# Side-chain requirements of a minibinder against a Serratia SMI1/KNR4 family protein

The starting design is a 76-residue helical minibinder that rests two of its helices against a loop-rich surface of its target, an SMI1/KNR4 family protein from Serratia. All structures and outcomes described here are model predictions, and none has been checked by experiment.

Target sequence: MTEINKAVNLFNGVCQQLGGEPNPPYQGEVNNYHFSRGIEDEQPEFWKQYGDFVRISDGIDFDGIIFHPLSKEDENNIFLNNDILSEEKGFYNEALDGFIVIGSNDTDTFVFNTENKKWEARDRIAVDYVYDSCDTLSDLIIVQMERLKKRHGL

Starting binder sequence: SDAGKTPKQLELNEIQRQALEPLLAEQVEIFRATRSPPAARRIVAVLKQLRHIGPTERIDAQLRYYEQFLAEAAAQ

The two are predicted to dock like this:
């Protein structure tokens, strides 16, 4: 069982304990796509970990904690949440150049930092301010699971 | 300045401004009440986004003020 599989199963276990329903696995091909905004083309470290995540559970959306799904049928998918930040789509934020937006909670934006390869929680508004910097996506999911447990007295 | 922008870009900028200006006002109210560095950091971030879509002398003056506050707070 991989580190990411353990992290997602633990998070989804807490989610189910609190009455939520985990998302089903992504069924399509996971390919190296590039985003249409100021991000280097190939991101193999990102797609390895994010791809592994969505194959277990295609996104997380529970109690205000969101990890964006890959499925394009989902209106909250990772492509839409990054495409909105291009200059052509009206919400460009230069502070997010070089970051892939992967999710959020009520106070934070979650990103993959393409420069240093870290998975970070940053302030939702002052996005240059880093709250958590994790070596892996699984670690960031665990950080968010611990916050969820604390919120509910678990 | 609107010079050199397409009608579509001007529309998108107005939508963004309408989202950003209430956010700025909220953070300014929090800053006035608390004088907290987190509120000032958020104000600076929103002002930089507003500057990108429409630079003005007022935005530059606001940035100097809040950036000076943050520099002084960091020196404490």
């Amino acid at each position: 069982m991989t580190e990411i599989n353990k992290a997602v199963n633990l998070f989804n276990g807490v989610c189910q304990q609190l009455g939520g329903e985990p998302n089903p696995p992504y069924q399509g091909e996971v390919n190296n796509y590039h985003f249409s905004r100021g991000i280097e083309d190939e991101q193999p470290e990102f797609w390895k970990q994010y791809g592994d995540f969505v194959r277990i559970s295609d996104g997380i959306d529970f109690d205000g904690i969101i990890f964006h799904p890959l499925s394009k049928e989902d209106e909250n998918n990772i492509f839409l949440n990054n495409d909105i930040l291009s200059e052509e789509k009206g919400f460009y934020n230069e502070a997010l150049d070089g970051f892939i937006v992967i999710g959020s909670n009520d106070t934070d934006t979650f990103v993959f930092n393409t420069e240093n390869k870290k998975w970070e929680a940053r302030d939702r508004i002052a996005v240059d301010y880093v709250y958590d910097s994790c070596d892996t996506l699984s670690d960031l999911i665990i950080v968010q699971m611990e916050r969820l447990k604390k919120r509910h007295g678990l | 300045s609107d010079a050199g922008k397409t009608p579509k870009q001007l529309e998108l900028n107005e939508i963004q401004r309408q989202a950003l200006e209430p956010l700025l006002a909220e953070q300014v109210e929090i800053f006035r009440a608390t004088r907290s560095p987190p509120a000032a950091r958020r104000i600076v971030a929103v002002l930089k986004q507003l500057r990108h879509i429409g630079p003005t002398e007022r935005i530059d003056a606001q940035l100097r003020y809040y950036e000076q506050f943050l520099a002084e707070a960091a020196a404490q």

From the binder's first helix, L12, I15 and Q16 meet the target loop spanning K89 to Y92, while L23 reaches target I125. On the second helix, R41 lies against target Y129, and R42 covers target I125 while forming a salt bridge with target D123, a strand residue. Further along that helix, A45, Q49 and H52 meet target A126, N93 and Y92, respectively, and H52 also hydrogen-bonds to target E87.

Each round mutates the best design so far, called the reference, and compares the variant with it.

## Round 1: R58->E

R58->E is predicted to boost binding, and the variant becomes the reference. The position lies on the binder's third helix, where neither arginine nor glutamate keeps a steady contact with the target. The contacts therefore do not explain the gain, although reversing the charge might affect the binder's own fold.

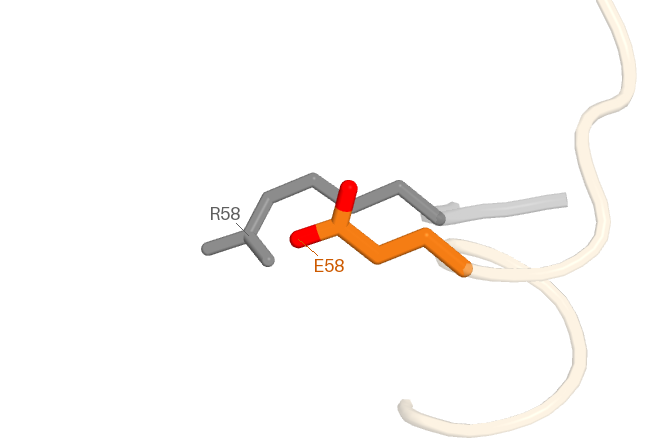
R58->E, with no target residue near enough to draw; close-ups show the old side chain in gray, the new one in orange and target residues in blue. The close-ups each come from a single predicted structure, whose polar contacts are dashed; the text follows the consensus of the predictions, so the two can differ.

## Round 2: Q16->L

With Q16->L, predicted affinity is essentially unchanged, and the reference keeps Q16. On the binder's first helix, this glutamine lies against target F91 and hydrogen-bonds to the backbone of target Y92. Leucine retains the F91 contact but cannot form the bond. Either the bond contributes little, or a hydrophobic side chain beside the aromatic ring makes up for it.

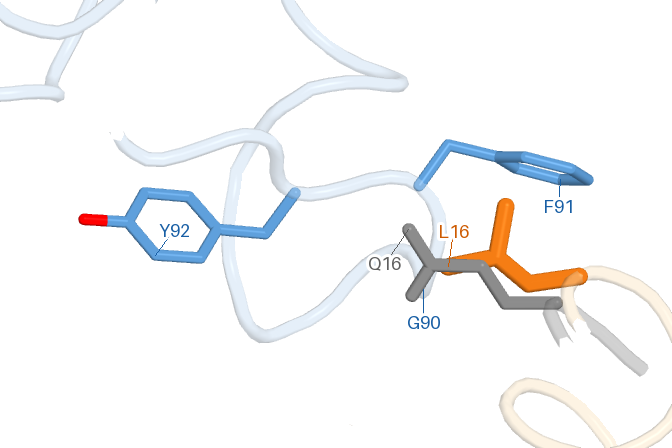
Q16->L beside target G90, F91 and Y92.

## Round 3: H52->R

H52->R comes out level in the prediction and is not adopted. At this position on the second helix, both histidine and arginine rest against target Y92, and binder Q16 picks up a contact with target G90 in the variant. Arginine might seem suited to nearby target E87, but no salt bridge appears.

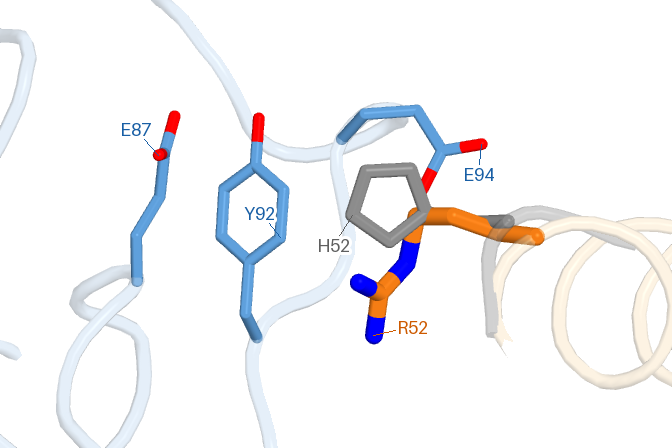
H52->R with target E87, Y92 and E94.

## Round 4: R41->Y

R41->Y is predicted to diminish binding sharply, so R41 stays. The arginine extends from the binder's second helix to lie against target Y129, whereas tyrosine loses that contact and only grazes target A126. A long, flexible, positively charged side chain is a good partner for an aromatic ring, and the more rigid tyrosine apparently cannot take up the same position.

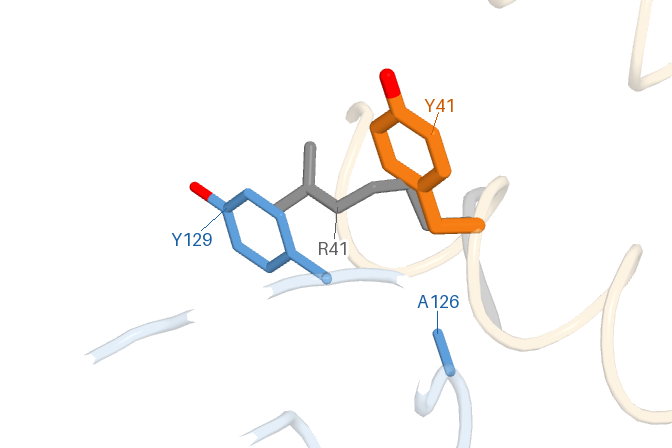
R41->Y near target A126 and Y129.

## Round 5: A45->V

The A45->V variant is much less likely to bind, by the model, and is discarded. Alanine on the second helix sits directly against target A126. With valine the model finds no reliable placement for the binder, so the new contacts cannot be read. A plausible inference is that the surfaces approach too closely here to admit a branched side chain, and valine is also less favorable in a helix.

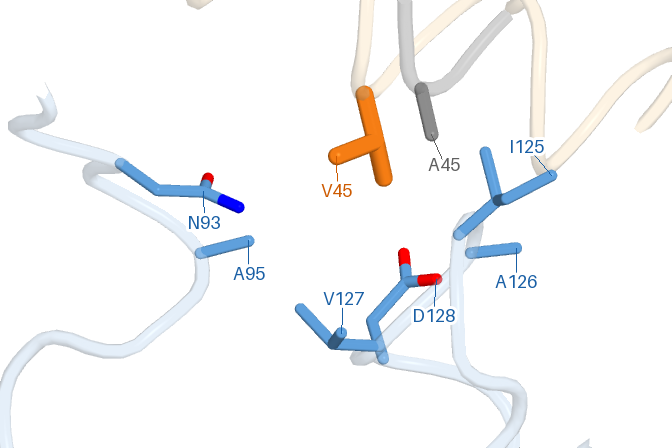
A45->V among target N93, A95, I125, A126, V127 and D128.

## Round 6: R41->L

R41->L scores below the reference in predicted binding, though less severely than the tyrosine variant, and is rejected. Leucine only brushes target A126 and Y129, in place of arginine's firm contact with Y129. Hydrophobic character alone seems insufficient without arginine's reach or charge.

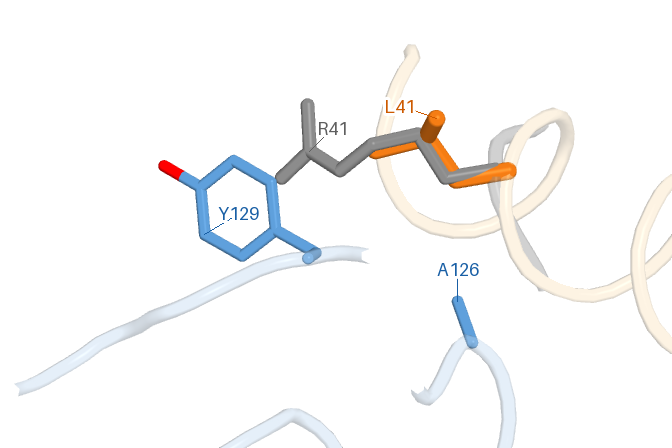
R41->L next to target A126 and Y129.

## Round 7: R41->D

Predicted affinity falls steeply with R41->D, and the reference again keeps arginine. The short aspartate gives up the contact with target Y129 and places a negative charge near target D128, which probably adds repulsion. Binder L12 also loses its contact with target G90. What the tyrosine, leucine and aspartate variants share is the loss of close packing with Y129, making that the likeliest common cause.

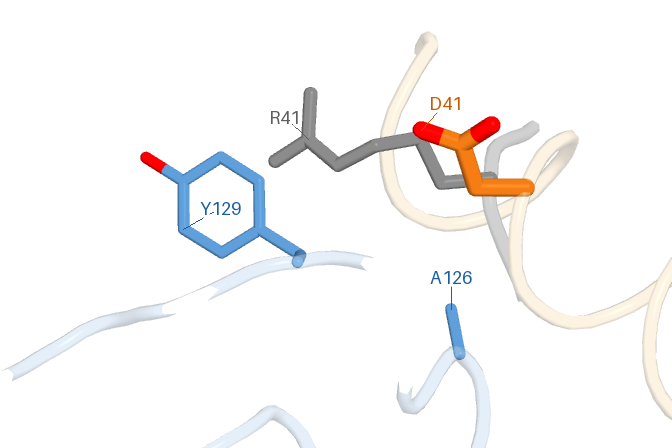
R41->D shown with target A126 and Y129.

## Round 8: R42->N

R42->N comes out far behind in the prediction and is not retained. On the second helix, R42 both covers target I125 and forms a salt bridge with target D123. Asparagine still meets I125 but, being shorter and neutral, makes no bond to D123; binder L12 also loses touch with target G90. Since the I125 contact survives, the missing link to D123 is the more probable source of the decline.

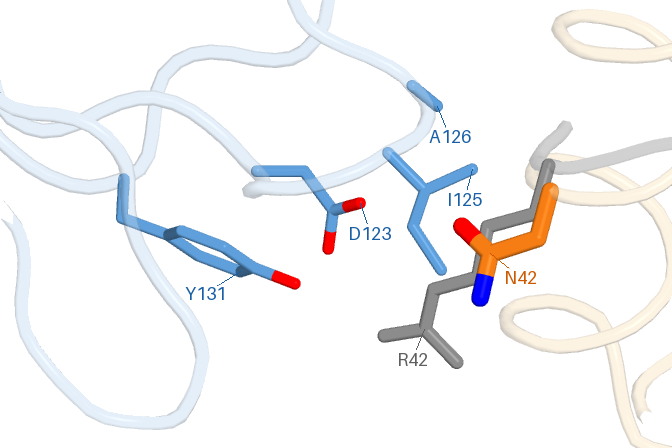
R42->N with target D123, I125, A126 and Y131.

## Round 9: P38->M

Predicted affinity rises with P38->M, which joins R58->E in the reference. The proline, near the start of the binder's second helix, has no lasting contact with the target. Methionine reaches across to lie against target D123 and Y129. Its flexible, nonpolar side chain suits a tyrosine ring, and the gain probably comes from extending the contact surface beside binder R41 and R42.

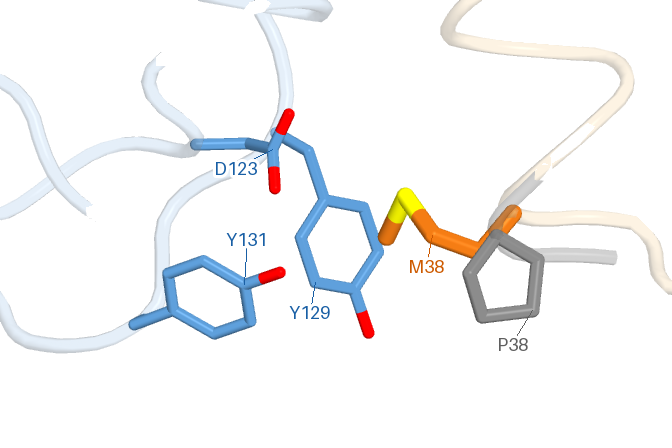
P38->M beside target D123, Y129 and Y131.

## Round 10: R42->M

R42->M is predicted to diminish binding greatly, and R42 is kept. The model cannot settle on a dependable arrangement of the complex, so methionine's contacts are unknown. Methionine has much of arginine's length but cannot replace its salt bridge with target D123. Together with the asparagine result, this suggests that the position needs a polar group able to reach that carboxylate.

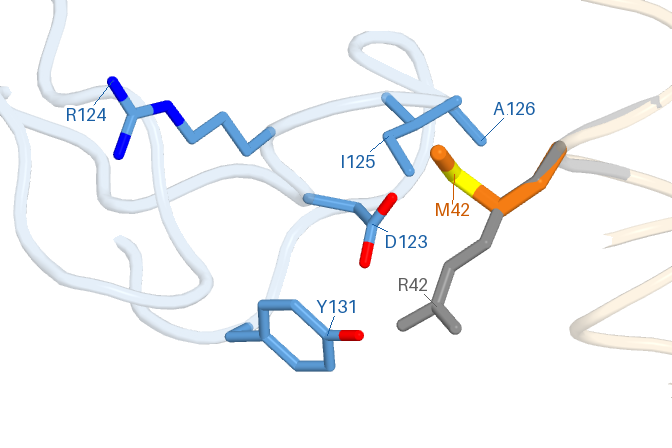
R42->M, laid onto the earlier design's pose, with target D123, R124, I125, A126 and Y131.

## Round 11: P37->V

P37->V leaves predicted binding about where it was, and the reference is unchanged. Although the position adjoins binder M38 on the second helix, neither proline nor valine engages the target consistently. A hydrogen bond from binder H52 to target E87, also seen in the starting design, appears in this variant without any evident benefit.

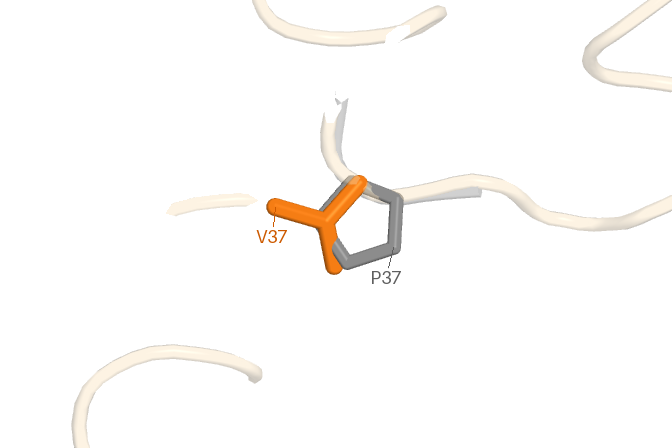
P37->V, with no target residue close enough to be shown.

## Round 12: M38->R

M38->R scores far below the reference in the prediction, so methionine remains. Arginine forms a salt bridge with target D123 but gives up methionine's close fit against that residue and target Y129. Binder R42 already pairs with D123 in the reference, so another positive charge may add little while crowding the neighboring arginines. A new salt bridge need not repay the packing it displaces.

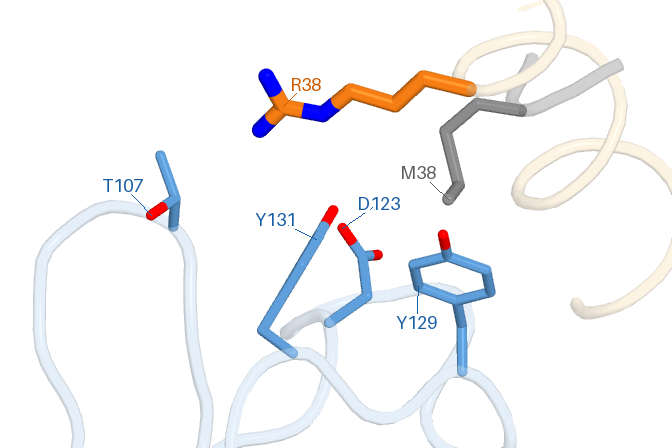
M38->R among target T107, D123, Y129 and Y131.

## Round 13: H52->R

H52->R, now made in a reference containing M38, again has no appreciable effect on predicted affinity and is left out. Arginine takes over histidine's contact with target Y92, while binder Q16 loses its contact with target F91. Both tests suggest that either side chain can cover the tyrosine adequately.

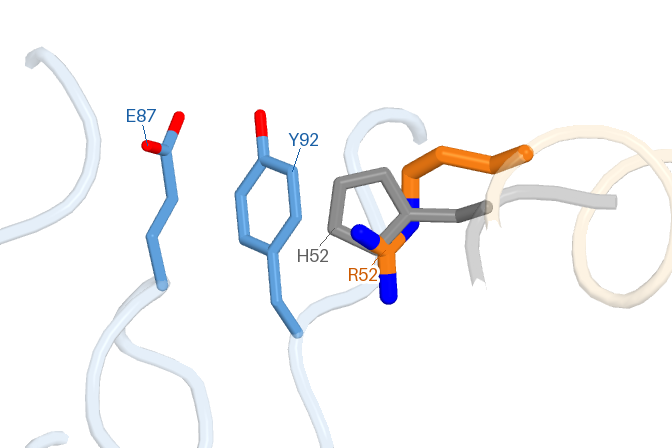
H52->R next to target E87 and Y92.

## Round 14: Q16->S

The Q16->S variant is about as likely to bind as the reference, by the model, and is not carried forward. Serine keeps glutamine's contact with target F91, adds one with target G90, and hydrogen-bonds to the G90 backbone. Elsewhere, binder N13 also bonds to that backbone, and binder H52 to the backbones of target E87 and K89. These bonds bring no predicted advantage, perhaps because they merely replace bonds the loop would make with water.

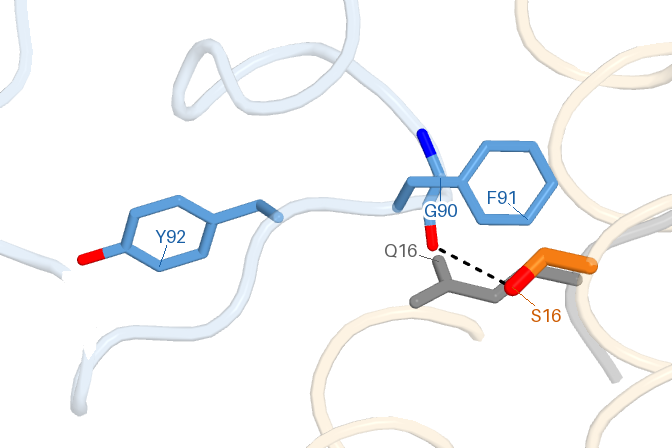
Q16->S with target G90, F91 and Y92.

## Round 15: N13->Q

N13->Q comes out ahead in the prediction and enters the reference alongside R58->E and P38->M. On the first helix, asparagine only skims target G90, and the longer glutamine makes a similarly faint contact with target E87. Binder H52 gains its hydrogen bond to E87, but that bond also appears in round 11 without a benefit. The contacts thus offer no clear explanation; glutamine's greater preference for helices may contribute.

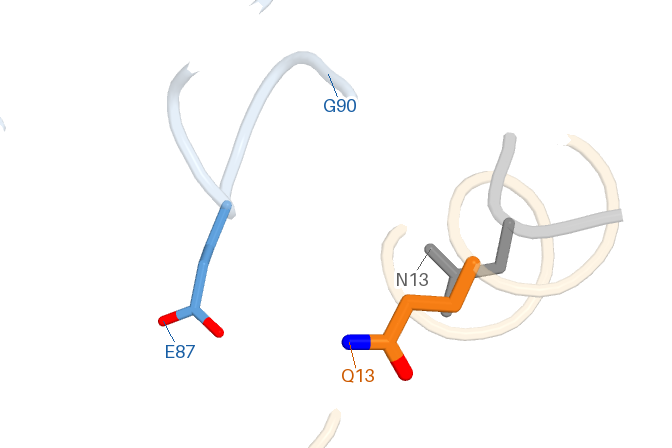
N13->Q near target E87 and G90.

## Round 16: V46->Y

Predicted affinity holds steady with V46->Y, and the reference keeps valine. From the second helix, valine hardly reaches target I125, whereas the larger tyrosine lies firmly against it. Binder A45 also gains a contact with I125, but binder L23 loses its own. The mutation appears to redistribute the cover over this hydrophobic residue without improving it.

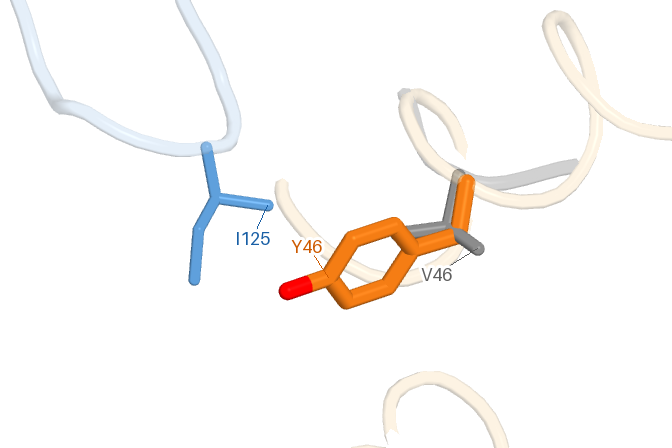
V46->Y beside target I125.

## Round 17: R42->H

R42->H scores on a par with the reference in predicted binding, and arginine is retained. Histidine preserves the contact with target I125 and replaces the salt bridge to target D123 with a hydrogen bond. Set against the asparagine and methionine variants, which are made in earlier references, this suggests that a polar bond to D123 matters more than a full positive charge.

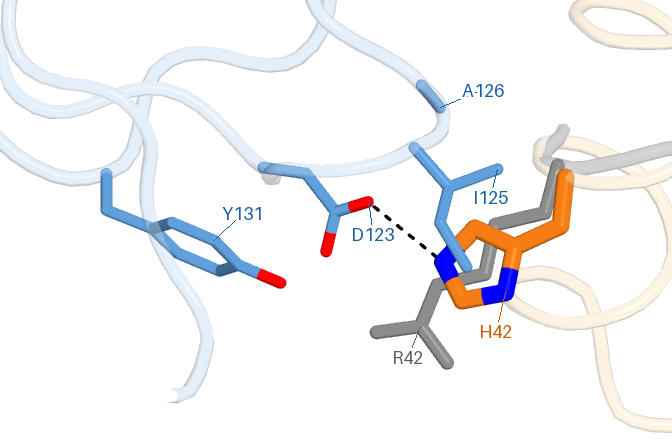
R42->H with target D123, I125, A126 and Y131.

## The resulting design

The best design carries N13->Q + P38->M + R58->E. It scores far above the starting design in predicted binding, and its interface is modelled with confidence.

Final binder sequence: SDAGKTPKQLELQEIQRQALEPLLAEQVEIFRATRSPMAARRIVAVLKQLRHIGPTEEIDAQLRYYEQFLAEAAAQ

The starting contacts persist, and binder L12 now also meets target F91. Of the retained mutations, only P38->M has a clear structural explanation. In the final model, M38 lies against target Y129, although its contact with D123 is no longer evident.

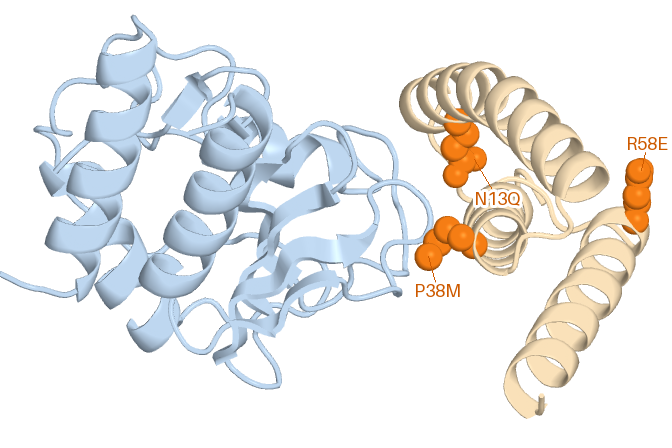
The whole final complex, with the target in pale blue, the binder in pale orange and side chains that differ from the start as orange spheres.

## What the target asks of a binder

The predictions favor a closely fitted second helix over the target surface from D123 to Y129. At binder position 38 they favor methionine, a flexible nonpolar partner for target Y129, and at 41 an arginine lying against the same ring. Position 42 appears to need a side chain that covers target I125 and bonds to D123, as arginine and histidine both do. Position 45, facing target A126, is best left as a small alanine.

The target loop from E87 to N93 appears more permissive where it is probed. The model accepts glutamine, leucine or serine at binder position 16 and histidine or arginine at 52. Binder L12, I15, L23 and Q49 also contribute to the modelled interface, but are never mutated, so their requirements remain open. Glutamine at 13 and glutamate at 58 are favored for reasons the contacts leave unclear.

The predictions argue against branching at binder position 45, arginine at 38, replacements at 41 that lose target Y129 or bring negative charge near D128, and side chains at 42 that leave target D123 without a partner.